Mutating a Nanobody Against an EthD Family Reductase

Target, a bacterial EthD family reductase: MFKVIGIIKRPLGMDFDAFKTWWLTEHAPKVKQWPGLVKYTINLCTTPDQPFDGVAEVWFETRAAMDAVFDTPQGQYARAGATATASSLVILLSEEHPIVT
Starting binder, a nanobody, numbered sequentially along the chain shown: QVQLVESGGGLAQAGGSLRLSCAASGRTISNYEMAWFRQPPGKEREFVAAGRWSKGLTYYADSVKGRFTISRDNAKNTVYLQMNSLKPEDTAVYYCAAEDFKYSGGTLLVTYWGQGTQVTVSS

A model of the two together, with the target as the first chain:
Amino acid sequence: MFKVIGIIKRPLGMDFDAFKTWWLTEHAPKVKQWPGLVKYTINLCTTPDQPFDGVAEVWFETRAAMDAVFDTPQGQYARAGATATASSLVILLSEEHPIVT
Amino acid sequence: QVQLVESGGGLAQAGGSLRLSCAASGRTISNYEMAWFRQPPGKEREFVAAGRWSKGLTYYADSVKGRFTISRDNAKNTVYLQMNSLKPEDTAVYYCAAEDFKYSGGTLLVTYWGQGTQVTVSS
């Protein structure tokens, strides 16, 4: 499987609970519309003082679908939302290798 | 590091037009995905428009589609937002933003922001 990994730090002045609410209720519904998405998980940090506040994982069955997602209107829309909110954003395009299932 | 300065904001009547400019210095705008965002009074900053001209793509929020146009002039290192058919709900501080649109696997992406320009639309 192939995976888009988004690593996000909240903006200055936003508390962690407000950021969690924004991600789960405002941002995630936009990502759910991505063409070719087969699974979607958000991993929130358990404490607020880590280098980032959370990690999104979006699974794709094909490399082609993963590589093209940000060229779609839905992908651009969700990325623009993260840009508007995040103080730091890292995006990885990756191939998943399950070691223990 | 790119530096961005917005201009062209001000007071407009409903149904009127304004053109915002975003002058860039330090780096060429061709190195970045360029976008406009706005922050309405008492609300969070929201997306308005983006240009990925290397891919021939432009994007608009639904609330501005058909009324606003993003463009650029590479010779002047400047991005524009043409705002037509203005509504009172378009009242906001408008921000220009530059973001690296290339993904290099684990690269920390940085968004560079301008200071913003106020747009006020009266009914």
């Amino acid at each position: 499987m192939f995976k888009v990994i988004g690593i996000i730090k909240r903006p200055l002045g936003m508390d962690f609970d407000a950021f969690k609410t924004w991600w789960l209720t405002e941002h995630a519904p936009k990502v759910k519309q991505w063409p070719g998405l087969v699974k979607y998980t958000i991993n929130l940090c358990t404490t607020p003082d880590q280098p980032f506040d959370g990690v999104a994982e979006v699974w794709f069955e094909t490399r082609a679908a993963m590589d093209a997602v940000f060229d779609t209107p839905q992908g651009q829309y969700a990325r623009a939302g993260a840009t508007a909110t995040a103080s730091s954003l890292v995006i990885l395009l990756s191939e998943e290798h399950p070691i223990v299932t | 590091q790119v530096q961005l300065v917005e201009s062209g904001g001000g007071l407009a009547q409903a149904g009127g037009s304004l053109r915002l400019s975003c002058a860039a210095s330090g780096r060429t705008i061709s190195n970045y995905e360029m976008a406009w965002f706005r922050q309405p009074p008492g609300k969070e900053r929201e997306f308005v428009a983006a240009g990925r001209w290397s891919k021939g793509l432009t994007y608009y929020a639904d609330s501005v589609k058909g009324r606003f146009t993003i463009s650029r002039d590479n010779a002047k290192n400047t991005v524009y937002l043409q705002m037509n058919s203005l509504k009172p709900e378009d009242t906001a501080v408008y921000y220009c933003a530059a973001e690296d649109f290339k993904y290099s696997g684990g690269t920390l992406l940085v968004t560079y922001w301008g200071q913003g320009t106020q747009v006020t639309v009266s009914s």

Every structure and every effect on binding described here was computed by a structure prediction model, so the outcomes are reasonable guesses and not measurements.

1. The first mutant carried T111->F. This form of the binder was predicted to grip the target less tightly than the starting design, so the mutation was not kept. Residue 111 lies in CDR3, the longest of the binder's loops. There T111 made only a light contact with T83, on a helix of the target. The model could not place F111 reliably, so no new contact can be described. One inference is that the large aromatic ring was too bulky for a spot where a small threonine had only grazed the helix.

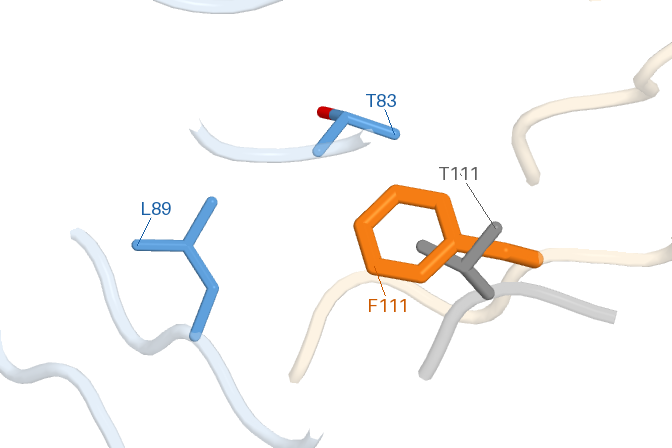
T111->F near T83 and L89 of the target, with the old side chain in gray, the new one in orange and the target's residues in blue. These views use one predicted model apiece and draw its polar contacts as dashes; the text goes by what most predictions agree on, which may be fewer bonds.

2. The second mutant was G105->I, also in CDR3. Relative to the best design so far, still the starting one, predicted binding deteriorated, and G105 stayed. This glycine sat lightly against L92, on a strand of the target. The strand is hydrophobic there, so isoleucine might look like a natural partner, but the model gave I105 no dependable position. Glycine has no side chain and an unusually flexible backbone. The loop may have needed one or both of those properties, though the contacts alone cannot show it.

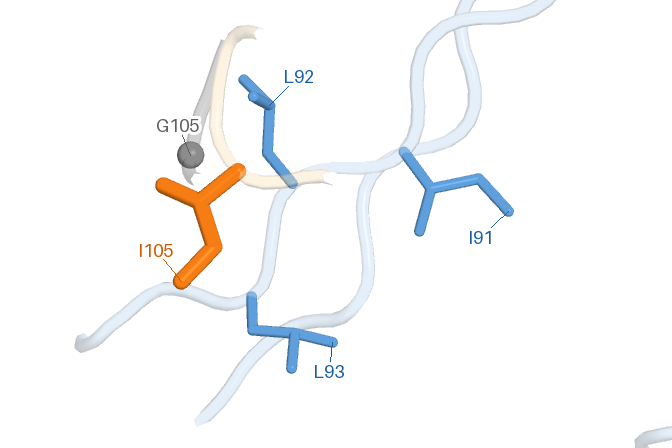
G105->I beside I91, L92 and L93 of the target.

3. This mutant combined L57->G + Y59->H + G105->S. For this variant, binding to the target probably deteriorated, and none of the three mutations was carried forward. Two of the positions are in CDR2. L57 rested against D71 of the target, and Y59 lay against P73 and Q76. G105, in CDR3, touched L92 lightly. None of the three replacements was placed with confidence. Glycine at 57 removed a whole hydrophobic side chain and histidine at 59 brought a smaller, more polar ring, so lost packing in CDR2 is a fair inference. The blame cannot be divided among the three mutations.

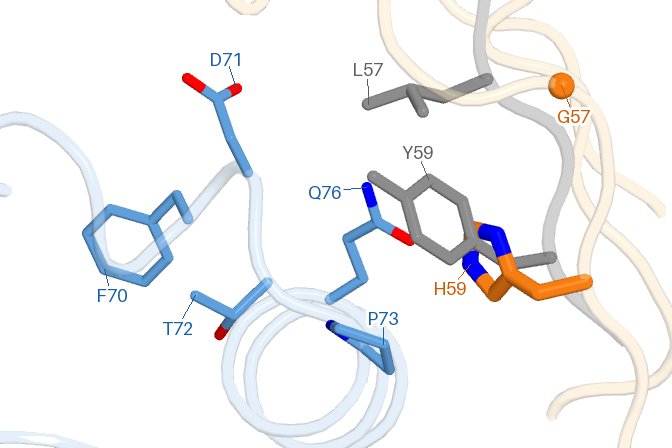
Y59->H and L57->G near F70, D71, T72, P73 and Q76 of the target.

4. The next mutant changed one CDR2 residue, Y59->F. The variant probably bound much more strongly, and it became the best design so far. The mutation removes a single hydroxyl group and leaves the aromatic ring. Y59 had packed against P73 and Q76. F59 kept both contacts and added D71. Nearby, the binder's framework residues F37 and F47 gained contacts with A80 and Q76 respectively. A likely reason is that the hydroxyl was a poor fit in a contact made mostly by the flat face of the ring, and a plain phenyl group could settle more closely.

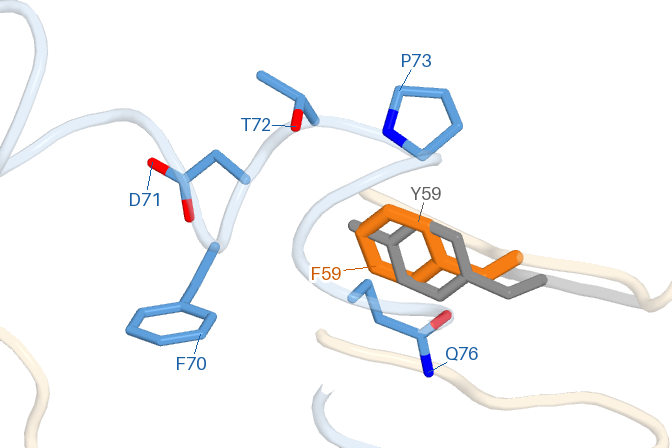
Y59->F near F70, D71, T72, P73 and Q76 of the target.

5. This mutant carried F59->H + E99->D + Y103->N. Per the model, binding moved sharply downward relative to the best design so far, and all three mutations were dropped. F59 had been packed against D71, P73 and Q76. In CDR3, E99 had formed a salt bridge with the target's R79, while Y103 had packed against F70 and R79 and hydrogen-bonded to R79. No replacement had a trustworthy position. Aspartate keeps the negative charge of glutamate on a shorter side chain, and asparagine has no aromatic ring, so weaker contact around R79 is plausible. With three mutations made together, the individual costs remain unknown.

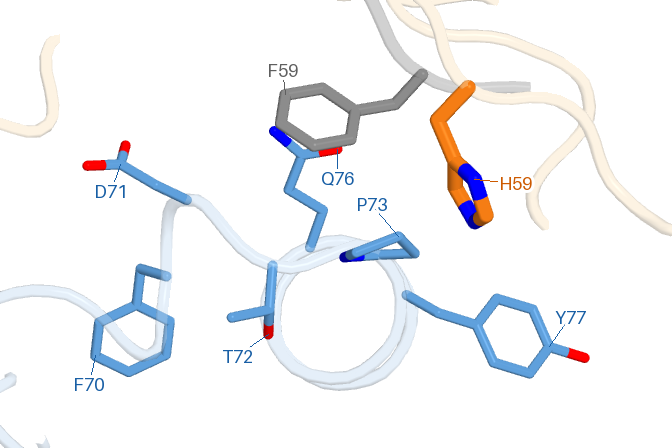
F59->H near F70, D71, T72, P73, Q76 and Y77 of the target.

6. Position 59 came up again, alone, as F59->K. This form of the binder was predicted to grip the target far less tightly, and F59 was retained. The phenylalanine had covered D71, P73 and Q76. Lysine has a long, flexible chain ending in a positive charge, and the model found no reliable place for it. An attraction to the negative charge of D71 might have been hoped for, but any such gain evidently did not make up for the change. The inference is that this site depends on the aromatic surface more than on charge.

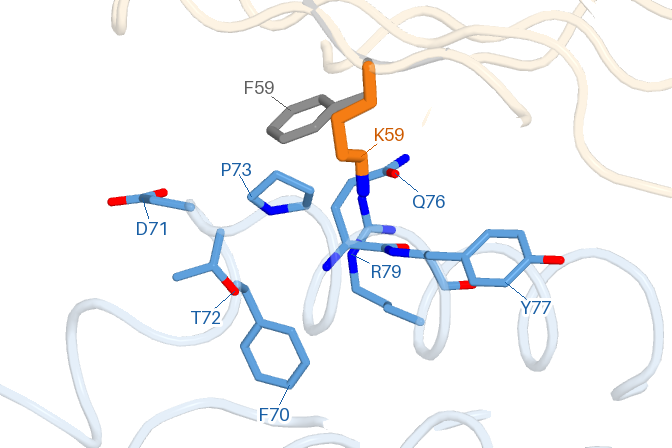
F59->K, laid onto the earlier design's pose, near F70, D71, T72, P73, Q76, Y77 and R79 of the target.

7. In CDR3, the next mutant was T107->G. Relative to the best design so far, predicted binding improved, and the mutation was carried forward. T107 had only brushed V90 and I91, on a strand of the target. G107 formed a hydrogen bond between its own backbone and that of I91. The neighbors paid something for this: L108 lost its packing on V90, and L109 lost its packing on I91. With no side chain in the way, glycine may have let the loop's backbone approach the strand more closely, and the new bond may have been worth more than the lost contacts.

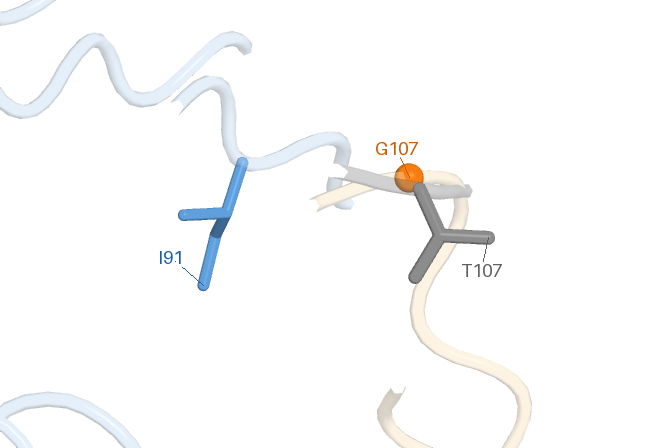
T107->G beside I91 of the target.

8. This mutant combined A50->P + R52->H + L109->V. For this variant, binding to the target probably deteriorated by a wide margin, and the best design so far was unchanged. In CDR2, P50 packed against A80, where A50 had only grazed Q76. R52 had made a salt bridge with D71 and a side-chain hydrogen bond to the backbone of F70. H52 kept just a hydrogen bond to D71. In CDR3, V109 preserved the backbone hydrogen bond with L89 and packed against L89 and I91. Elsewhere, E33 lost its salt bridge with R79. The weaker polar contacts fit the poor result, but no single mutation can be held responsible.

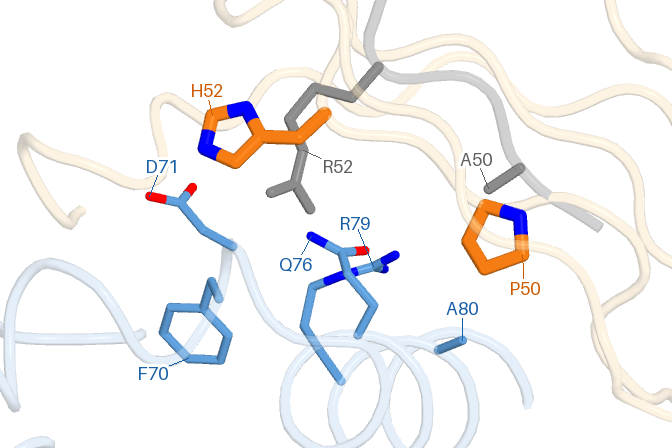
R52->H and A50->P near F70, D71, Q76, R79 and A80 of the target.

9. The next mutant was R52->W + G107->R + T111->L. The variant probably bound far less strongly, and it was set aside. R52 had held D71 and F70 as before, G107 had made its backbone hydrogen bond with I91, and T111 had packed against T83. None of the three new side chains was placed reliably. Tryptophan cannot replace arginine's positive charge beside D71, which offers one plausible reason. The mutations at 107 and 111 were also large changes in size, so the loss cannot be assigned to R52->W alone.

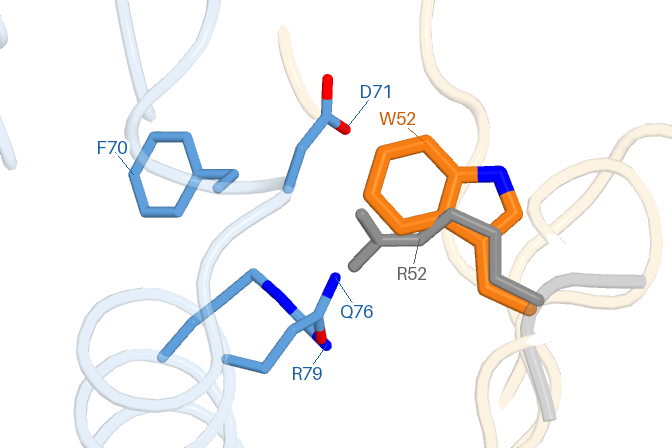
R52->W near F70, D71, Q76 and R79 of the target.

10. A single CDR3 mutation followed, F101->R. Per the model, binding moved downward relative to the best design so far, and F101 stayed. The phenylalanine had packed against I91, a hydrophobic strand residue. R101 gave up that contact and came near R79 of the target, which is also positively charged. R52 gained a hydrogen bond to Q76 and L109 regained packing on I91, but F47 lost its contact with Q76. Repulsion between like charges, in place of a hydrophobic contact, is the simplest inference.

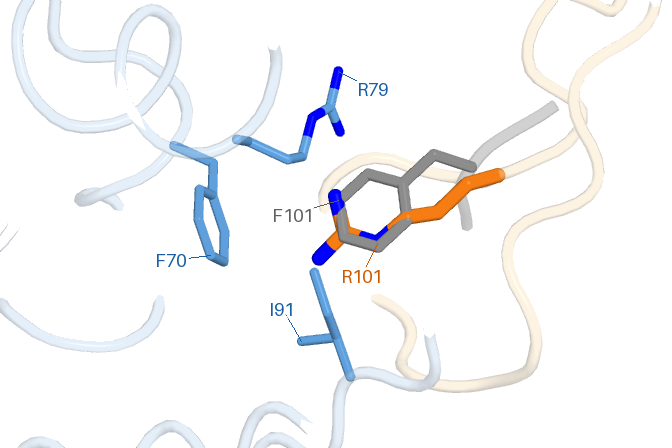
F101->R near F70, R79 and I91 of the target.

11. In CDR2, the next mutant was R52->K, which keeps the positive charge. This form of the binder was predicted to grip the target less tightly, so arginine was retained. K52 reproduced the listed contacts of R52: the salt bridge with D71, the hydrogen bond to the backbone of F70 and the uncomfortable closeness to R79. The differences lay elsewhere, where F47 lost Q76, Y103 lost F70 and L109 gained I91. Arginine's wider charged group can share more hydrogen bonds than lysine's single amine, which may matter here, but the contacts do not settle the question.

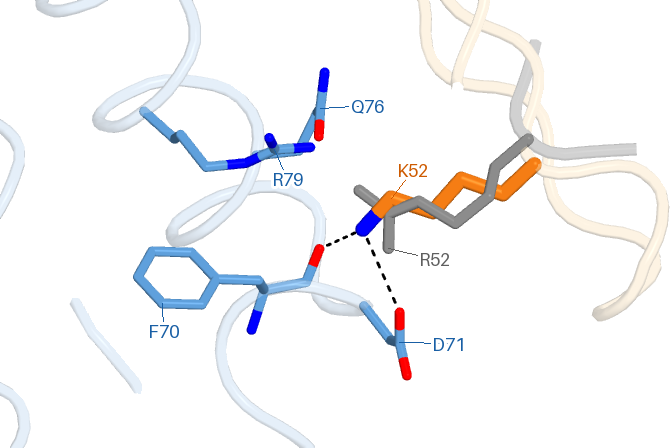
R52->K near F70, D71, Q76 and R79 of the target.

12. This mutant restored the original residue at one position, F59->Y. Relative to the best design so far, predicted binding deteriorated greatly, and F59 remained. Y59 kept its packing on Q76 but lost D71 and P73. The surroundings loosened too: F37 lost A80, F47 lost Q76 and L57 lost D71, while E44 of the binder gained a contact with M14. As the only change is a hydroxyl group, the inference is that this polar addition was poorly accommodated against the helix.

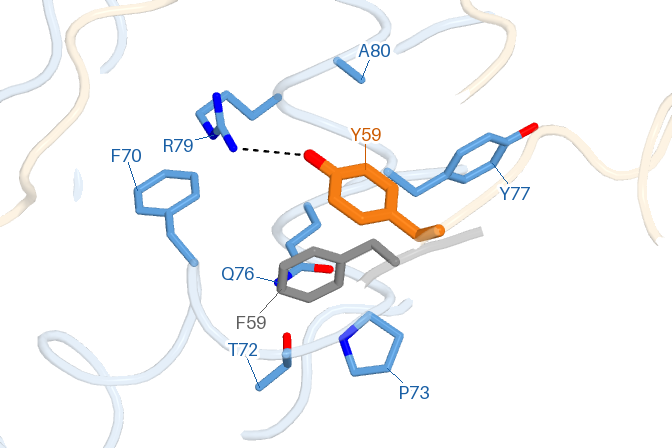
F59->Y near F70, T72, P73, Q76, Y77, R79 and A80 of the target.

13. The next mutant was F59->L, hydrophobic but not aromatic. For this variant, binding to the target probably deteriorated by a large margin, and the mutation was rejected. L59 packed against Q76 and Y77, but the contacts with D71 and P73 were gone. F37 again lost A80, and F47 again lost Q76. Being hydrophobic was therefore not enough. Leucine lacks the broad, flat surface of a phenyl ring, which is probably what spanned D71, P73 and Q76 together.

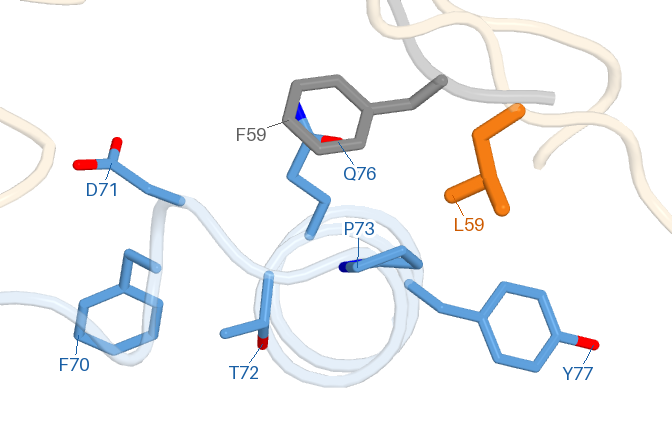
F59->L near F70, D71, T72, P73, Q76 and Y77 of the target.

14. Two residues away in CDR2, the mutant was L57->N. The variant probably bound much less strongly, and L57 stayed. The leucine had packed against D71. N57 exchanged that for a hydrogen bond to Q76, and F59 lost its own contact with D71. F47 also lost Q76, although L109 gained I91. A new hydrogen bond can look like progress, but here it came with lost packing. The inference is that a hydrophobic side chain at 57 helps keep this part of CDR2 in place.

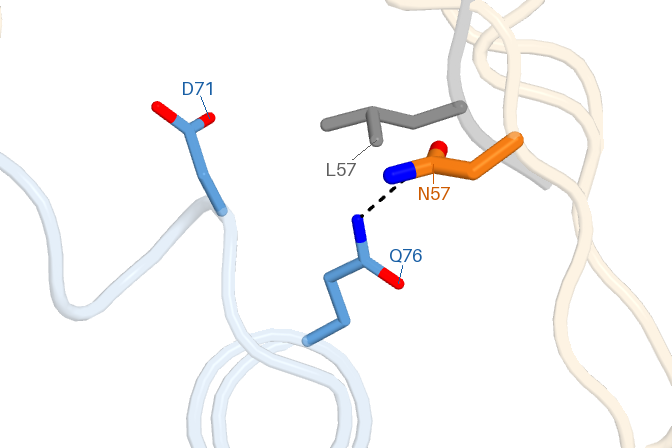
L57->N near D71 and Q76 of the target.

15. This CDR3 mutant combined E99->T + F101->M + L109->V. Per the model, binding moved upward relative to the best design so far, and all three mutations were carried forward together. E99 had made a salt bridge with R79, and T99 only skimmed R79 and T83. M101 gave up packing on I91 for a slight contact with R79. V109 kept the backbone hydrogen bond with L89 and packed against both L89 and I91. In CDR1, E33 gained a hydrogen bond and packing with Q76, while F37 lost T83. The new contacts of E33 may have offset the lost salt bridge, but which mutation helped is not known.

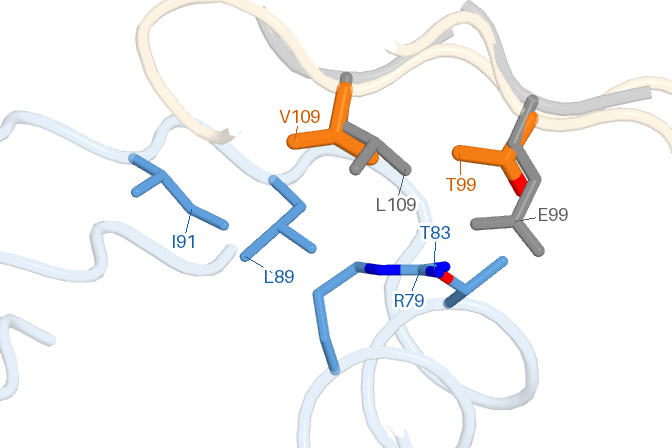
L109->V and E99->T near R79, T83, L89 and I91 of the target.

16. The next mutant was S104->N, in CDR3. This form of the binder was predicted to grip the target about as tightly as before, so the best design so far did not change. S104 had touched L93 slightly. The longer N104 reached D67 and F70 as well, but all three contacts were faint. M101 also gained packing on R79. Weak contacts of this kind probably add little to binding, which would fit the flat result.

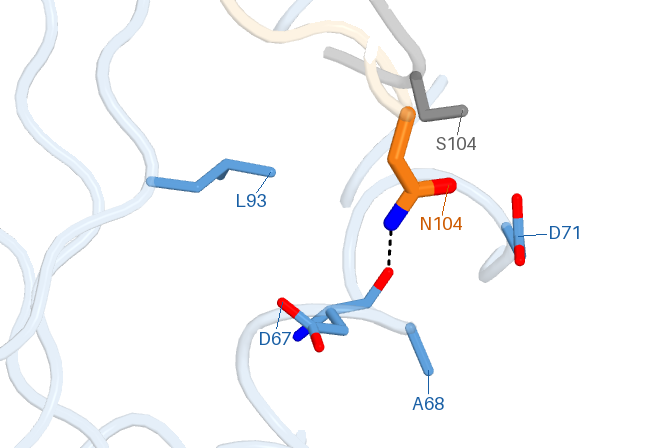
S104->N near D67, A68, D71 and L93 of the target.

17. In CDR1, the mutant was N31->D. Relative to the best design so far, predicted binding persisted essentially unchanged, and the mutation was not adopted. Neither N31 nor D31 had a steady contact with the target. The mutation adds a negative charge, but apparently too far from any partner for that charge to matter much.

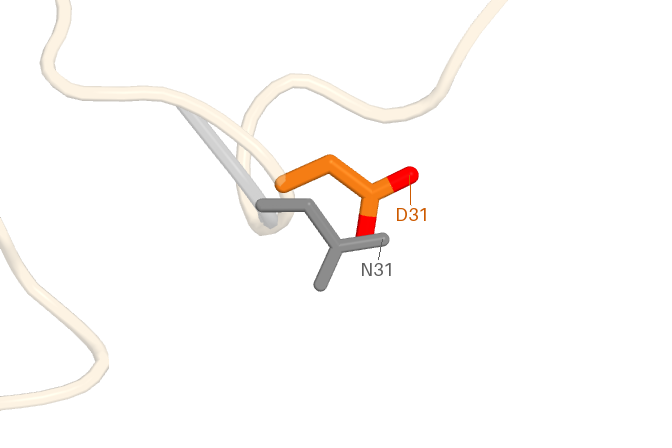
N31->D, with no target residue close enough to be drawn.

18. The last mutant was F59->K, now made in the background that carried the new CDR3 residues. For this variant, binding to the target probably deteriorated severely, and F59 was kept. F59 had still been packed against D71, P73 and Q76, and K59 again had no reliable position. The altered CDR3 did not make lysine acceptable. The earlier inference holds: a charged, flexible chain is a poor substitute for an aromatic ring here.

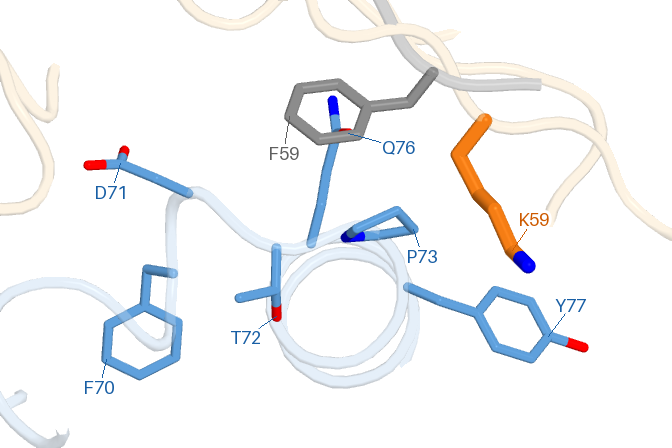
F59->K near F70, D71, T72, P73, Q76 and Y77 of the target.

The best design overall was the one reached with E99->T + F101->M + L109->V, which also carried Y59->F and T107->G. Its binding was predicted to be far stronger than that of the starting design.

Final binder: QVQLVESGGGLAQAGGSLRLSCAASGRTISNYEMAWFRQPPGKEREFVAAGRWSKGLTFYADSVKGRFTISRDNAKNTVYLQMNSLKPEDTAVYYCAATDMKYSGGGLVVTYWGQGTQVTVSS

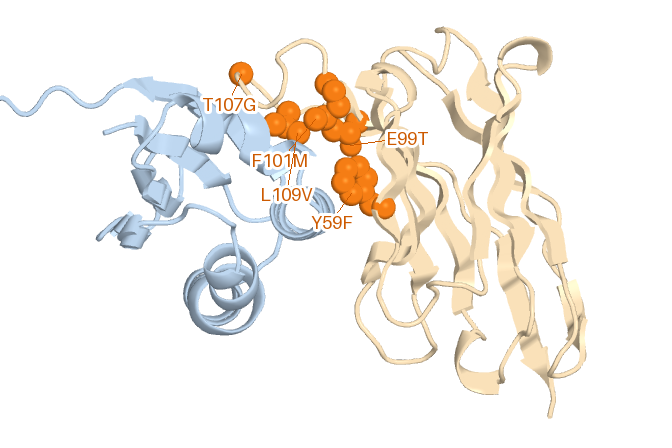
The whole final complex, with the target in pale blue, the binder in pale orange and the side chains that differ from the start as orange spheres.

What this target wants from a binder

The predictions favor a flat, purely hydrophobic aromatic ring at position 59, set against D71, P73 and Q76. Phenylalanine was much better than tyrosine, leucine or lysine in single mutants, and histidine appeared only in combinations that did worse. Beside it, position 57 favors leucine against D71. Asparagine there was costly even though it gained a hydrogen bond.

Position 52 favors arginine, which pairs with D71 and reaches the backbone of F70. Lysine was predicted to be weaker despite similar contacts, while histidine and tryptophan were tried only alongside other mutations. K55, which also pairs with D71, and E33, which meets R79 and Q76, look useful from their contacts but were never mutated.

Along the target's strand, the predictions favor backbone hydrogen bonds: G107 with I91, and V109 with L89. Glycine at 107 has direct support. Valine at 109 appeared in one combination that lost and one that won, so its own effect is open. The same doubt covers T99 and M101, although arginine at 101, close to R79, was unfavorable by itself.

The things to avoid are polar or charged groups at 59, added positive charge near R79, and bulk at 105 and 111, where isoleucine and phenylalanine respectively were predicted to weaken binding. Positions 31 and 104, with little or no contact, offered nothing clear in either direction.